# Fitting an antibody to a cyanobacterial aldolase sequence

The target's only arginine sits on a strand, its positive charge directly beside a glutamate. It belongs to a sequence from Cyanophyceae keto-hydroxyglutarate-aldolase/keto-deoxy-phosphogluconate aldolase, possibly a single domain. The binder is an antibody Fv. All structures and outcomes here are computed, so experiments might show otherwise.

Target: MSNVQVSICIDDAHLSQIEQIAQKLQSSGMKVTQTLANIGIINGSISSEQLNHIAQIEGVETVERQQTYQLNPPSSHIQ

Starting design: VH: EVQLVESGGGLVQPGGSLRLSCAASGFDLSLRPMHWVRQAPGKGLEWVASIYLLRGSTSYADSVKGRFTISADTSKNTAYLQMNSLRAEDTAVYYCARSPKAFAFLGGPGYLFLYWGQGTLVTVSS VL: DIQMTQSPSSLSASVGDRVTITCRASQSIDGELAWYQQKPGKAPKLLIYSDYILRSGVPSRFSGSRSGTDFTLTISSLQPEDFATYYCQQADGSGIYTFGQGTKVEIK

The two are predicted to dock like this:
Amino acid sequence: MSNVQVSICIDDAHLSQIEQIAQKLQSSGMKVTQTLANIGIINGSISSEQLNHIAQIEGVETVERQQTYQLNPPSSHIQ
Amino acid sequence: EVQLVESGGGLVQPGGSLRLSCAASGFDLSLRPMHWVRQAPGKGLEWVASIYLLRGSTSYADSVKGRFTISADTSKNTAYLQMNSLRAEDTAVYYCARSPKAFAFLGGPGYLFLYWGQGTLVTVSS
Amino acid sequence: DIQMTQSPSSLSASVGDRVTITCRASQSIDGELAWYQQKPGKAPKLLIYSDYILRSGVPSRFSGSRSGTDFTLTISSLQPEDFATYYCQQADGSGIYTFGQGTKVEIK
Repeated sequence: MSNVQVSICIDDAHLSQIEQIAQKLQSSGMKVTQTLANIGIINGSISSEQLNHIAQIEGVETVERQQTYQLNPPSSHIQ
Repeated sequence: EVQLVESGGGLVQPGGSLRLSCAASGFDLSLRPMHWVRQAPGKGLEWVASIYLLRGSTSYADSVKGRFTISADTSKNTAYLQMNSLRAEDTAVYYCARSPKAFAFLGGPGYLFLYWGQGTLVTVSS
Repeated sequence: DIQMTQSPSSLSASVGDRVTITCRASQSIDGELAWYQQKPGKAPKLLIYSDYILRSGVPSRFSGSRSGTDFTLTISSLQPEDFATYYCQQADGSGIYTFGQGTKVEIK
């Protein structure tokens, strides 16, 4: 099981329902850490195996993984 | 309902200019990255330009750099593509596209073309 | 620039077939890959983003995967509405966005 940090982007038509969607995400296994209601983003963490399930929830526009790019040795990339 | 409607395509001679418009409705253009993607007849998709109003930046494919300018008028909720010094190889259907708002706020690793217009045909011919 | 090479360029298949389309990046990328469907005379539609996440409303018969520089779109049981051209698209941190050349899926 691997948990990933995610940002859930809520479509404009469902912005007024963001708290209801946050509750639905929680019942689907997401640990919600922040709801930014004015811009329609819900932050949290979830099992990577659940990403496709929560992506299908009504009002969810996209599920973005919060990639923390490693600022490590450049051997992984051009740095 | 999100809608993107392109207009301004037509027939133009090589060396000419044309301005395309992308009228957006159902969302606030100022909060989303907007893009132009083209498709030459019978060919694949080619990204052309992007505008990131929140970041105040633009980007262009090498094939159009210096000739094309992407812009937006937030009061009209409309994006534009000014095309100068047109060439025959610029003949294509031009689509405008919108990214999800997450890319506007999160600075994610790439840009998705989530919503597309119907396209407008530009023909560059003598 | 990162080139995306799709294979095959076209394929013929029957309803119910399992279809696999591959994109290969010319070098390792940290960015994510998207898949689009396009029918004749229509704009493309996003199917999959972030390598394997389905856009809302996309049927579960579509799936995506990644192995190194190889990316795969799979349709587990082809349906009549799936006959289309499919494009992969990558966007790395360089601000350059490239599409594969497309794969046309035709009825056998």

Binder residues are marked HC (heavy chain) or LC (light chain) and numbered sequentially along each chain; unmarked residues are the target's.

Initially, HC Arg32 and HC Lys101 pair with Asp12, and HC Arg98 with Glu61. The light chain's CDR-L2 loop and adjoining framework hydrogen-bond to Asn52, Gln56, Val63 and Arg65. Each round mutates the best design so far, the incumbent.

## Round 1: LC Asp51Gly and LC Ser56Asp

In this variant, predicted binding is far weaker than in the incumbent. LC Gly51 gives up a glancing contact with Arg65, while LC Asp56 only brushes the target. Neighboring LC Ser50 loses its backbone hydrogen bond to Arg65, suggesting that one or both mutations unsettle CDR-L2. Neither is kept.

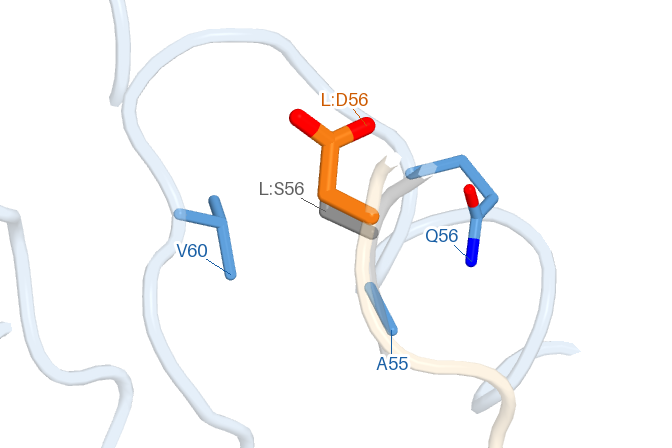
LC Ser56Asp beside Ala55, Gln56 and Val60, with the old side chain gray, the new one orange and target residues blue. Here and below, any dashes link polar atoms that lie close in one sampled model; the discussion ignores those that don't recur across predictions.

## Round 2: HC Arg98Tyr and HC Tyr115Lys

Predicted binding holds steady, and the incumbent stays. These CDR-H3 mutations remove the HC Arg98 salt bridge and HC Tyr115 hydrogen bond to Glu61. HC Arg32 now pairs with that glutamate, which may compensate.

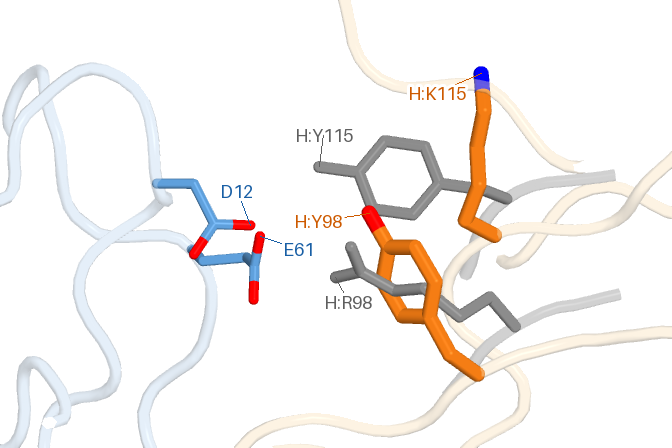
HC Arg98Tyr and HC Tyr115Lys near Asp12 and Glu61.

## Round 3: LC Tyr52Trp and LC Ile53Leu

The computed verdict on this pair is neutral, so it is set aside. The pose shifts, both CDR-L2 side chains extend their contacts beyond Leu51, and HC Phe103 meets Ile41. Losing the backbone hydrogen bond from LC position 52 to Asn52 may offset the added packing.

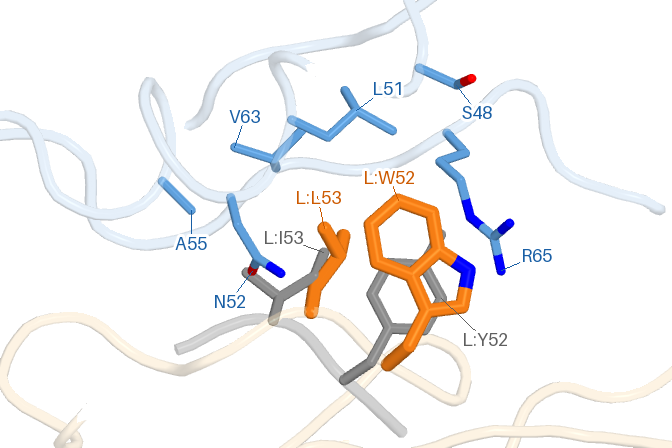
LC Tyr52Trp and LC Ile53Leu with Leu51, Asn52, Val63 and Arg65.

## Round 4: LC Leu54Ser and LC Ser56Asp

Against this variant, the incumbent keeps the predicted advantage. LC Ser54 preserves the hydrogen bonds to helical Asn52 and Gln56, since its backbone makes them. The cost may lie elsewhere: the pose moves, breaking hydrogen bonds from HC Lys101 to Ile10 and LC Ser50 to Arg65.

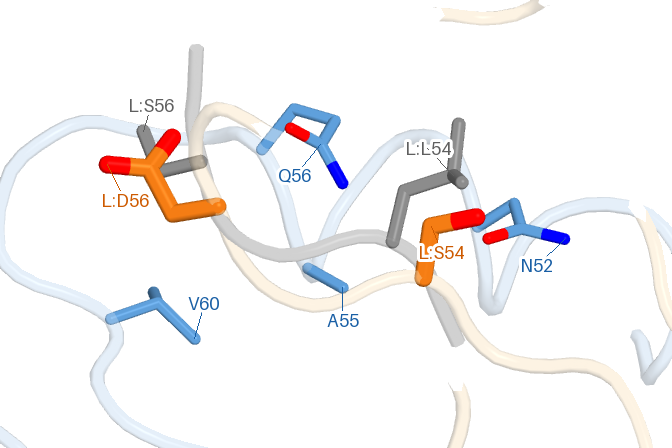
LC Leu54Ser and LC Ser56Asp near Asn52, Ala55, Gln56 and Val60.

## Round 5: LC Leu54Tyr and LC Arg55Glu

In the model, this mutant looks like a large step backward and is dropped. The original residues hold Gln56 through backbone hydrogen bonds, with LC Leu54 also reaching Asn52. Added bulk or reversed charge could disturb the loop, but no reliable arrangement emerges to show how.

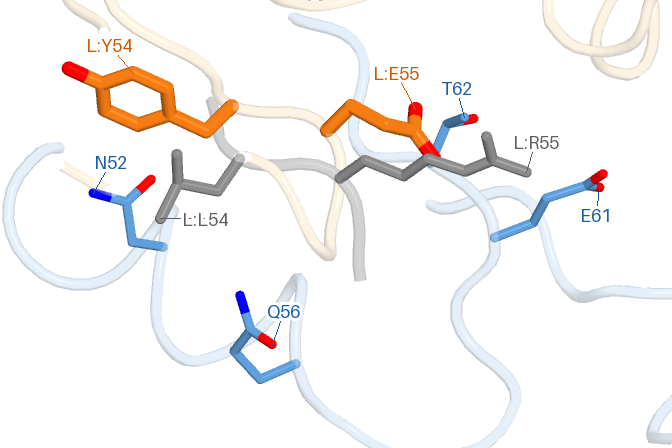
LC Leu54Tyr and LC Arg55Glu with Asn52, Gln56, Glu61 and Thr62.

## Round 6: LC Tyr49Trp and LC Ser56Tyr

Bearing these mutations, the antibody is predicted to bind less strongly, and neither is retained. Framework residue LC Trp49 preserves the contacts with Thr62 and Val63, while LC Tyr56 gains packing against Gln56, Ile57 and Glu58. However, LC Ser50 again loses its hydrogen bond to Arg65, possibly outweighing that gain.

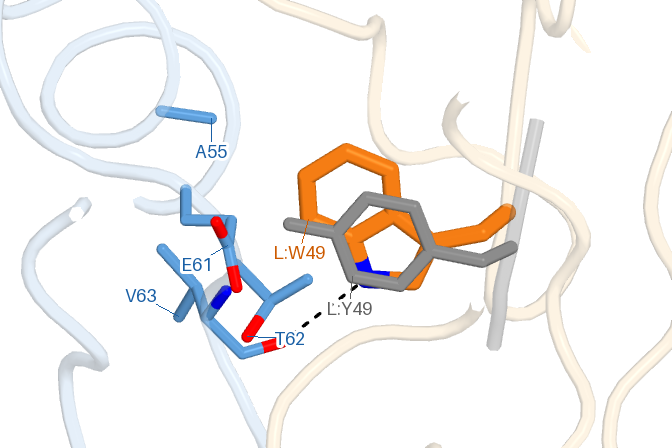
LC Tyr49Trp beside Ala55, Glu61, Thr62 and Val63.

## Round 7: HC Leu114Thr and LC Asp30Tyr

Modelled binding is about as strong as in the incumbent, which remains. HC Thr114 adds a hydrogen bond to its packing against Glu61, while LC Tyr30 in CDR-L1 merely grazes Gln67 and Gln70. HC Lys101 releases Ile10 and Asp12, but HC Arg98 picks up Asp12 and HC Arg32 picks up Glu61, apparently an even exchange.

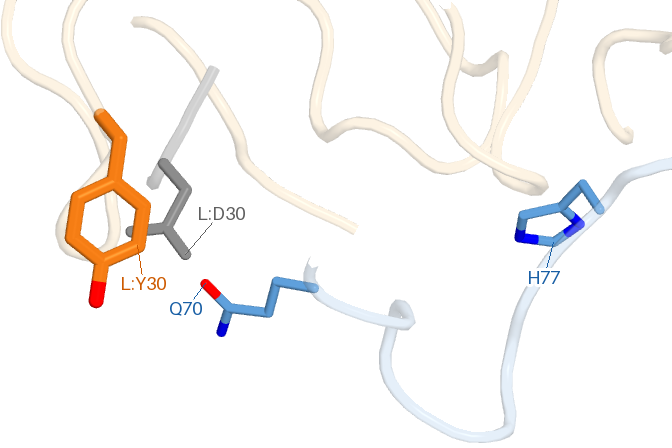
LC Asp30Tyr with Gln70 and His77.

## Round 8: HC Ala102Thr, LC Tyr49Arg and LC Tyr52Phe

Predicted binding worsens sharply, and all three are discarded. LC Arg49 gains a salt bridge to Glu64 and a hydrogen bond to Thr62, but abandons Val63. In the shifted pose, LC Phe52 loses the backbone bond to Asn52 and HC Thr102 leaves Cys9. The new charge pair seems unable to cover these losses.

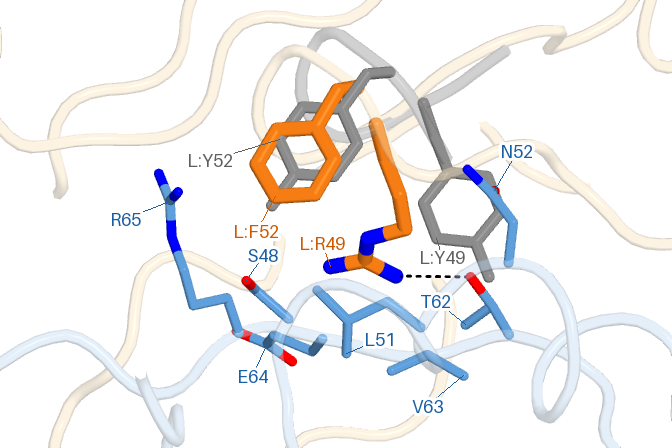
LC Tyr49Arg and LC Tyr52Phe with Leu51, Asn52, Thr62, Val63 and Glu64.

## Round 9: LC Tyr49Leu and LC Arg55Gly

The computed verdict is strongly unfavorable, and the incumbent stands. Leucine cannot reproduce the LC Tyr49 side-chain hydrogen bond to Val63, and glycine may loosen the backbone facing Gln56. Both explanations are tentative because the antibody cannot be placed with confidence.

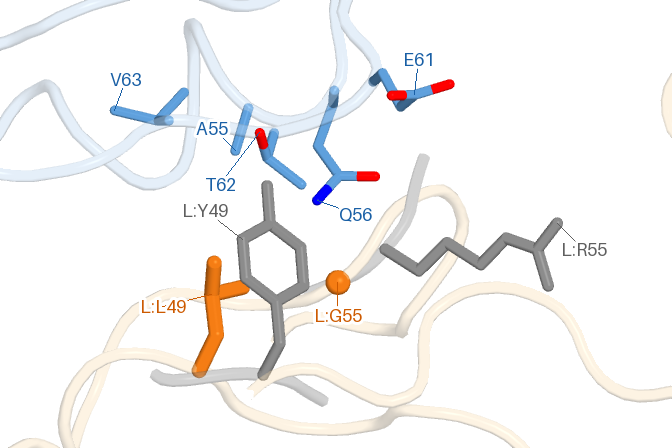
LC Tyr49Leu and LC Arg55Gly with Gln56, Thr62 and Val63.

## Round 10: HC Lys101Arg and HC Pro109Leu

The predicted advantage goes to the variant, which becomes the incumbent. HC Arg101 keeps lysine's salt bridge to Asp12 and hydrogen bonds to the Ile10 and Ile39 backbones, and also lies against Cys9. Its broad guanidinium group suits such a cluster of oxygen atoms. HC Leu109 rests on Thr62 and Glu64, where proline had no lasting contact.

As the pose adjusts, the HC Gly108 backbone bonds to Glu64 and HC Arg98 reaches Asp12, although LC Ile53 leaves Leu51. Either mutation, or both, could supply the gain.

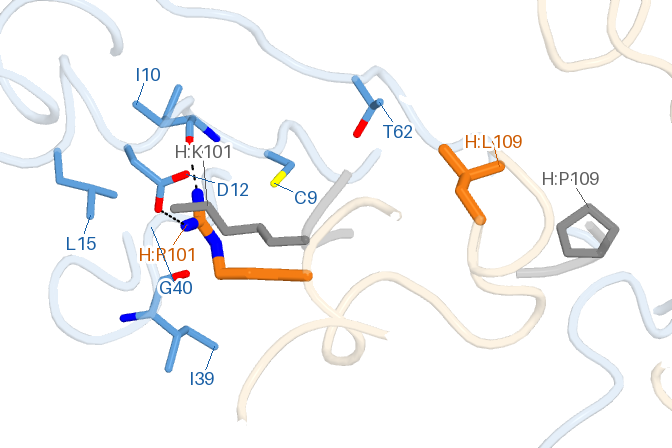
HC Lys101Arg and HC Pro109Leu with Cys9, Ile10, Asp12, Ile39 and Thr62.

## Round 11: HC Phe105Asn and LC Ser50Asp

This mutant looks like a step backward in the prediction and is rejected. HC Asn105 keeps Gln66 but trades Ser7 for Gln70, while LC Asp50 replaces the backbone hydrogen bond to Arg65 with a salt bridge. Hydrogen bonds from HC Arg101 to Ile10 and HC Gly108 to Glu64 disappear as the pose shifts, perhaps explaining the decline.

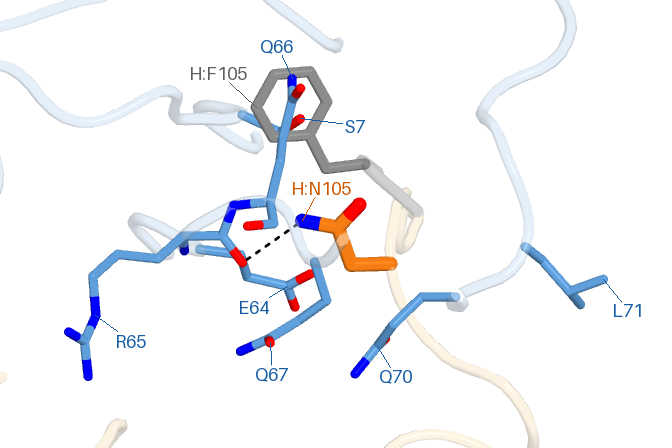
HC Phe105Asn near Ser7, Gln66 and Gln70, with the old binder laid onto the new pose.

## Round 12: HC Leu112Phe and HC Leu114Gln

With this pair, the antibody is expected to bind much less strongly, so the incumbent stays. HC Phe112 presses against Thr62, which leucine only skimmed, and HC Gln114 adds a hydrogen bond to the Glu61 backbone. These local gains appear to displace CDR-H3: the contacts that HC Gly108 and HC Leu109 acquired in round 10 vanish.

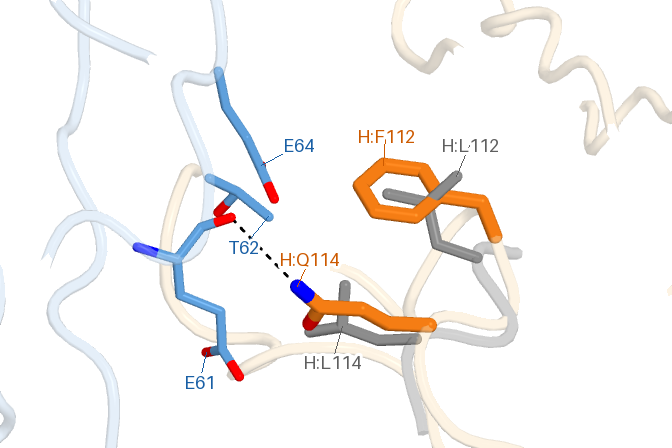
HC Leu112Phe and HC Leu114Gln beside Glu61, Thr62 and Glu64.

## Round 13: HC Leu53Pro and LC Tyr52Asp

In this variant, predicted binding is stronger than in the incumbent, and both mutations carry forward. LC Tyr52 had packed against Leu51 and Arg65 and hydrogen-bonded to the latter. Aspartate instead answers the arginine's charge with a salt bridge, keeping the backbone bond to Asn52. That is a plausible source of the gain, although HC Pro53 in CDR-H2, with no stable target contact, could contribute through the altered pose.

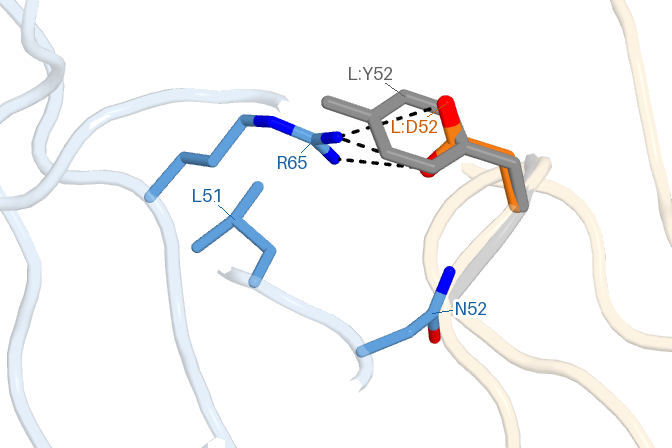
LC Tyr52Asp with Leu51, Asn52 and Arg65.

## Round 14: HC Phe103Tyr, HC Gly107Pro and LC Asp52Phe

Computed binding is steady, leaving the incumbent in place. HC Tyr103 stays against Ile39 and Ile41 and adds a hydrogen bond to the Ile39 backbone, while HC Pro107 remains peripheral. LC Phe52 exchanges the salt bridge for packing against Leu51 and Arg65. HC Arg101 settles on Ile39 but releases Cys9, Ile10 and Asp12, so gains and losses may cancel.

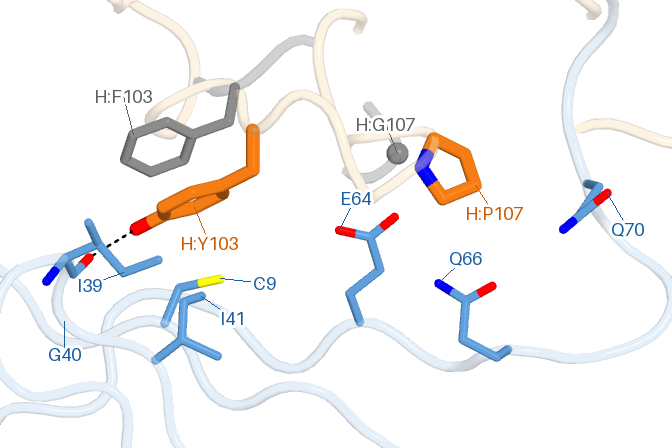
HC Phe103Tyr and HC Gly107Pro with Ile39, Ile41, Glu64 and Gln66.

## Round 15: HC Ala102Ser and HC Gly107Thr

The predicted verdict is neutral, and neither is adopted. HC position 102 lacks a persistent contact before and after, and HC position 107 still only brushes Glu64. The added hydroxyls apparently find no useful partner.

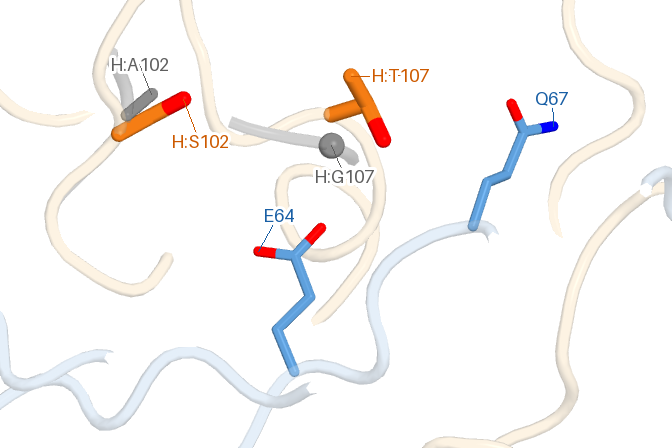
HC Ala102Ser and HC Gly107Thr with Glu64 and Gln67.

## Round 16: HC Leu31Tyr, HC Pro33Trp and HC Leu112Ile

The modelled advantage lies with the variant, now the incumbent. In CDR-H1, HC Trp33 lays its large ring against loop residues Ser76 and Ile78, which proline did not engage. HC position 31 remains without a stable contact, and HC Ile112, like leucine, grazes Thr62. Tryptophan is the likeliest contributor, but the pose shifts and no variant tests it alone.

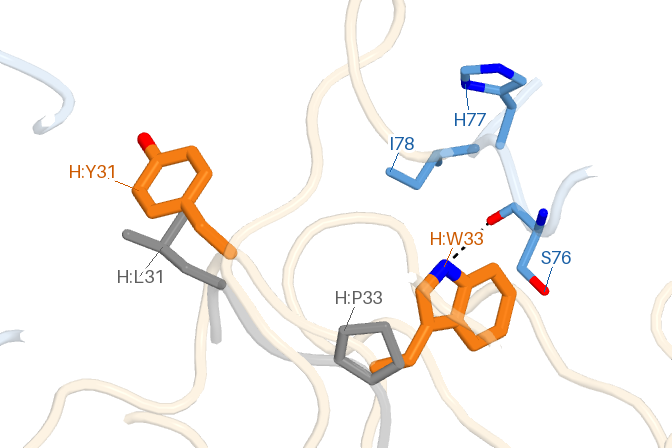
HC Pro33Trp and HC Leu31Tyr with Ser76, His77 and Ile78.

## Round 17: HC Arg101Phe and HC Gly108Arg

By prediction, this mutant is a step backward, and it is dropped. HC Phe101 touches Ile39, but its ring cannot replace arginine's salt bridge to Asp12 or hydrogen bonds to the Ile10, Ile39 and Gly40 backbones. HC Arg108 keeps the backbone bond to Glu64 and adds packing there and at Gln67, while HC Phe105 and HC Leu106 lose contacts. Both mutations may share the cost.

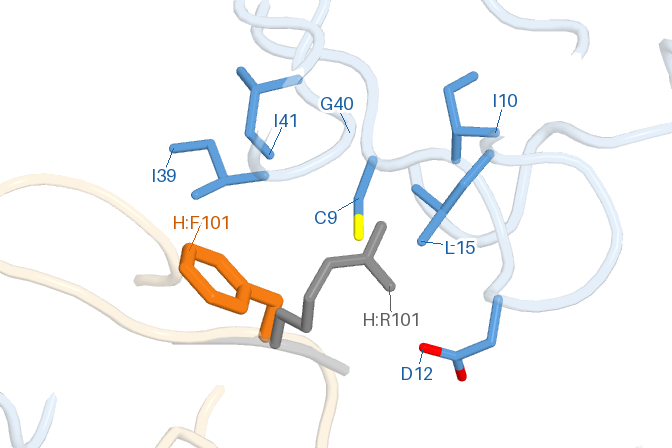
HC Arg101Phe with Cys9, Ile10, Asp12, Ile39 and Gly40.

## The resulting design

The overall best comes from round 16 and is predicted to bind far better than the start, with a confidently modelled interface. It carries HC Leu31Tyr, HC Pro33Trp, HC Leu53Pro, HC Lys101Arg, HC Pro109Leu, HC Leu112Ile and LC Tyr52Asp.

Final design: VH: EVQLVESGGGLVQPGGSLRLSCAASGFDLSYRWMHWVRQAPGKGLEWVASIYPLRGSTSYADSVKGRFTISADTSKNTAYLQMNSLRAEDTAVYYCARSPRAFAFLGGLGYIFLYWGQGTLVTVSS VL: DIQMTQSPSSLSASVGDRVTITCRASQSIDGELAWYQQKPGKAPKLLIYSDDILRSGVPSRFSGSRSGTDFTLTISSLQPEDFATYYCQQADGSGIYTFGQGTKVEIK

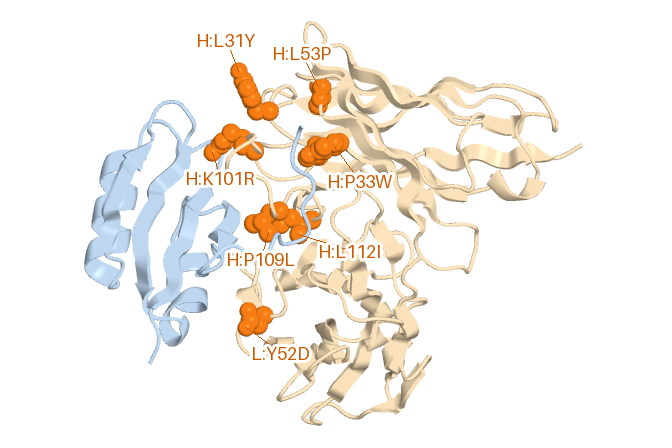
The final complex, with the target pale blue, the binder pale orange and mutated side chains as orange spheres.

## What this target wants

The predictions favor positive side chains facing Asp12 and Glu61, supplied by HC Arg32, HC Arg98 and HC Arg101, the last also bonding to the target's backbone. Around them, they favor hydrophobic cover: HC Trp33 at Ile78, HC Phe103 and HC Phe105 at Ile39, and HC Leu109 across Thr62 and Glu64.

On the light chain, they favor LC Tyr49 against the Thr62–Val63 strand and a CDR-L2 backbone bonded to Asn52, Gln56 and Arg65. LC Asp52 complements Arg65, although a variant containing phenylalanine there ties.

Because mutations come in groups, the cautions are inferences. The predictions argue against replacing LC Tyr49 or LC residues 54 to 56, placing a nonpolar ring at HC position 101, or pulling HC Gly108 and HC Leu109 off the strand. An added salt bridge or larger ring tends to bring no predicted benefit when existing backbone hydrogen bonds are lost with it.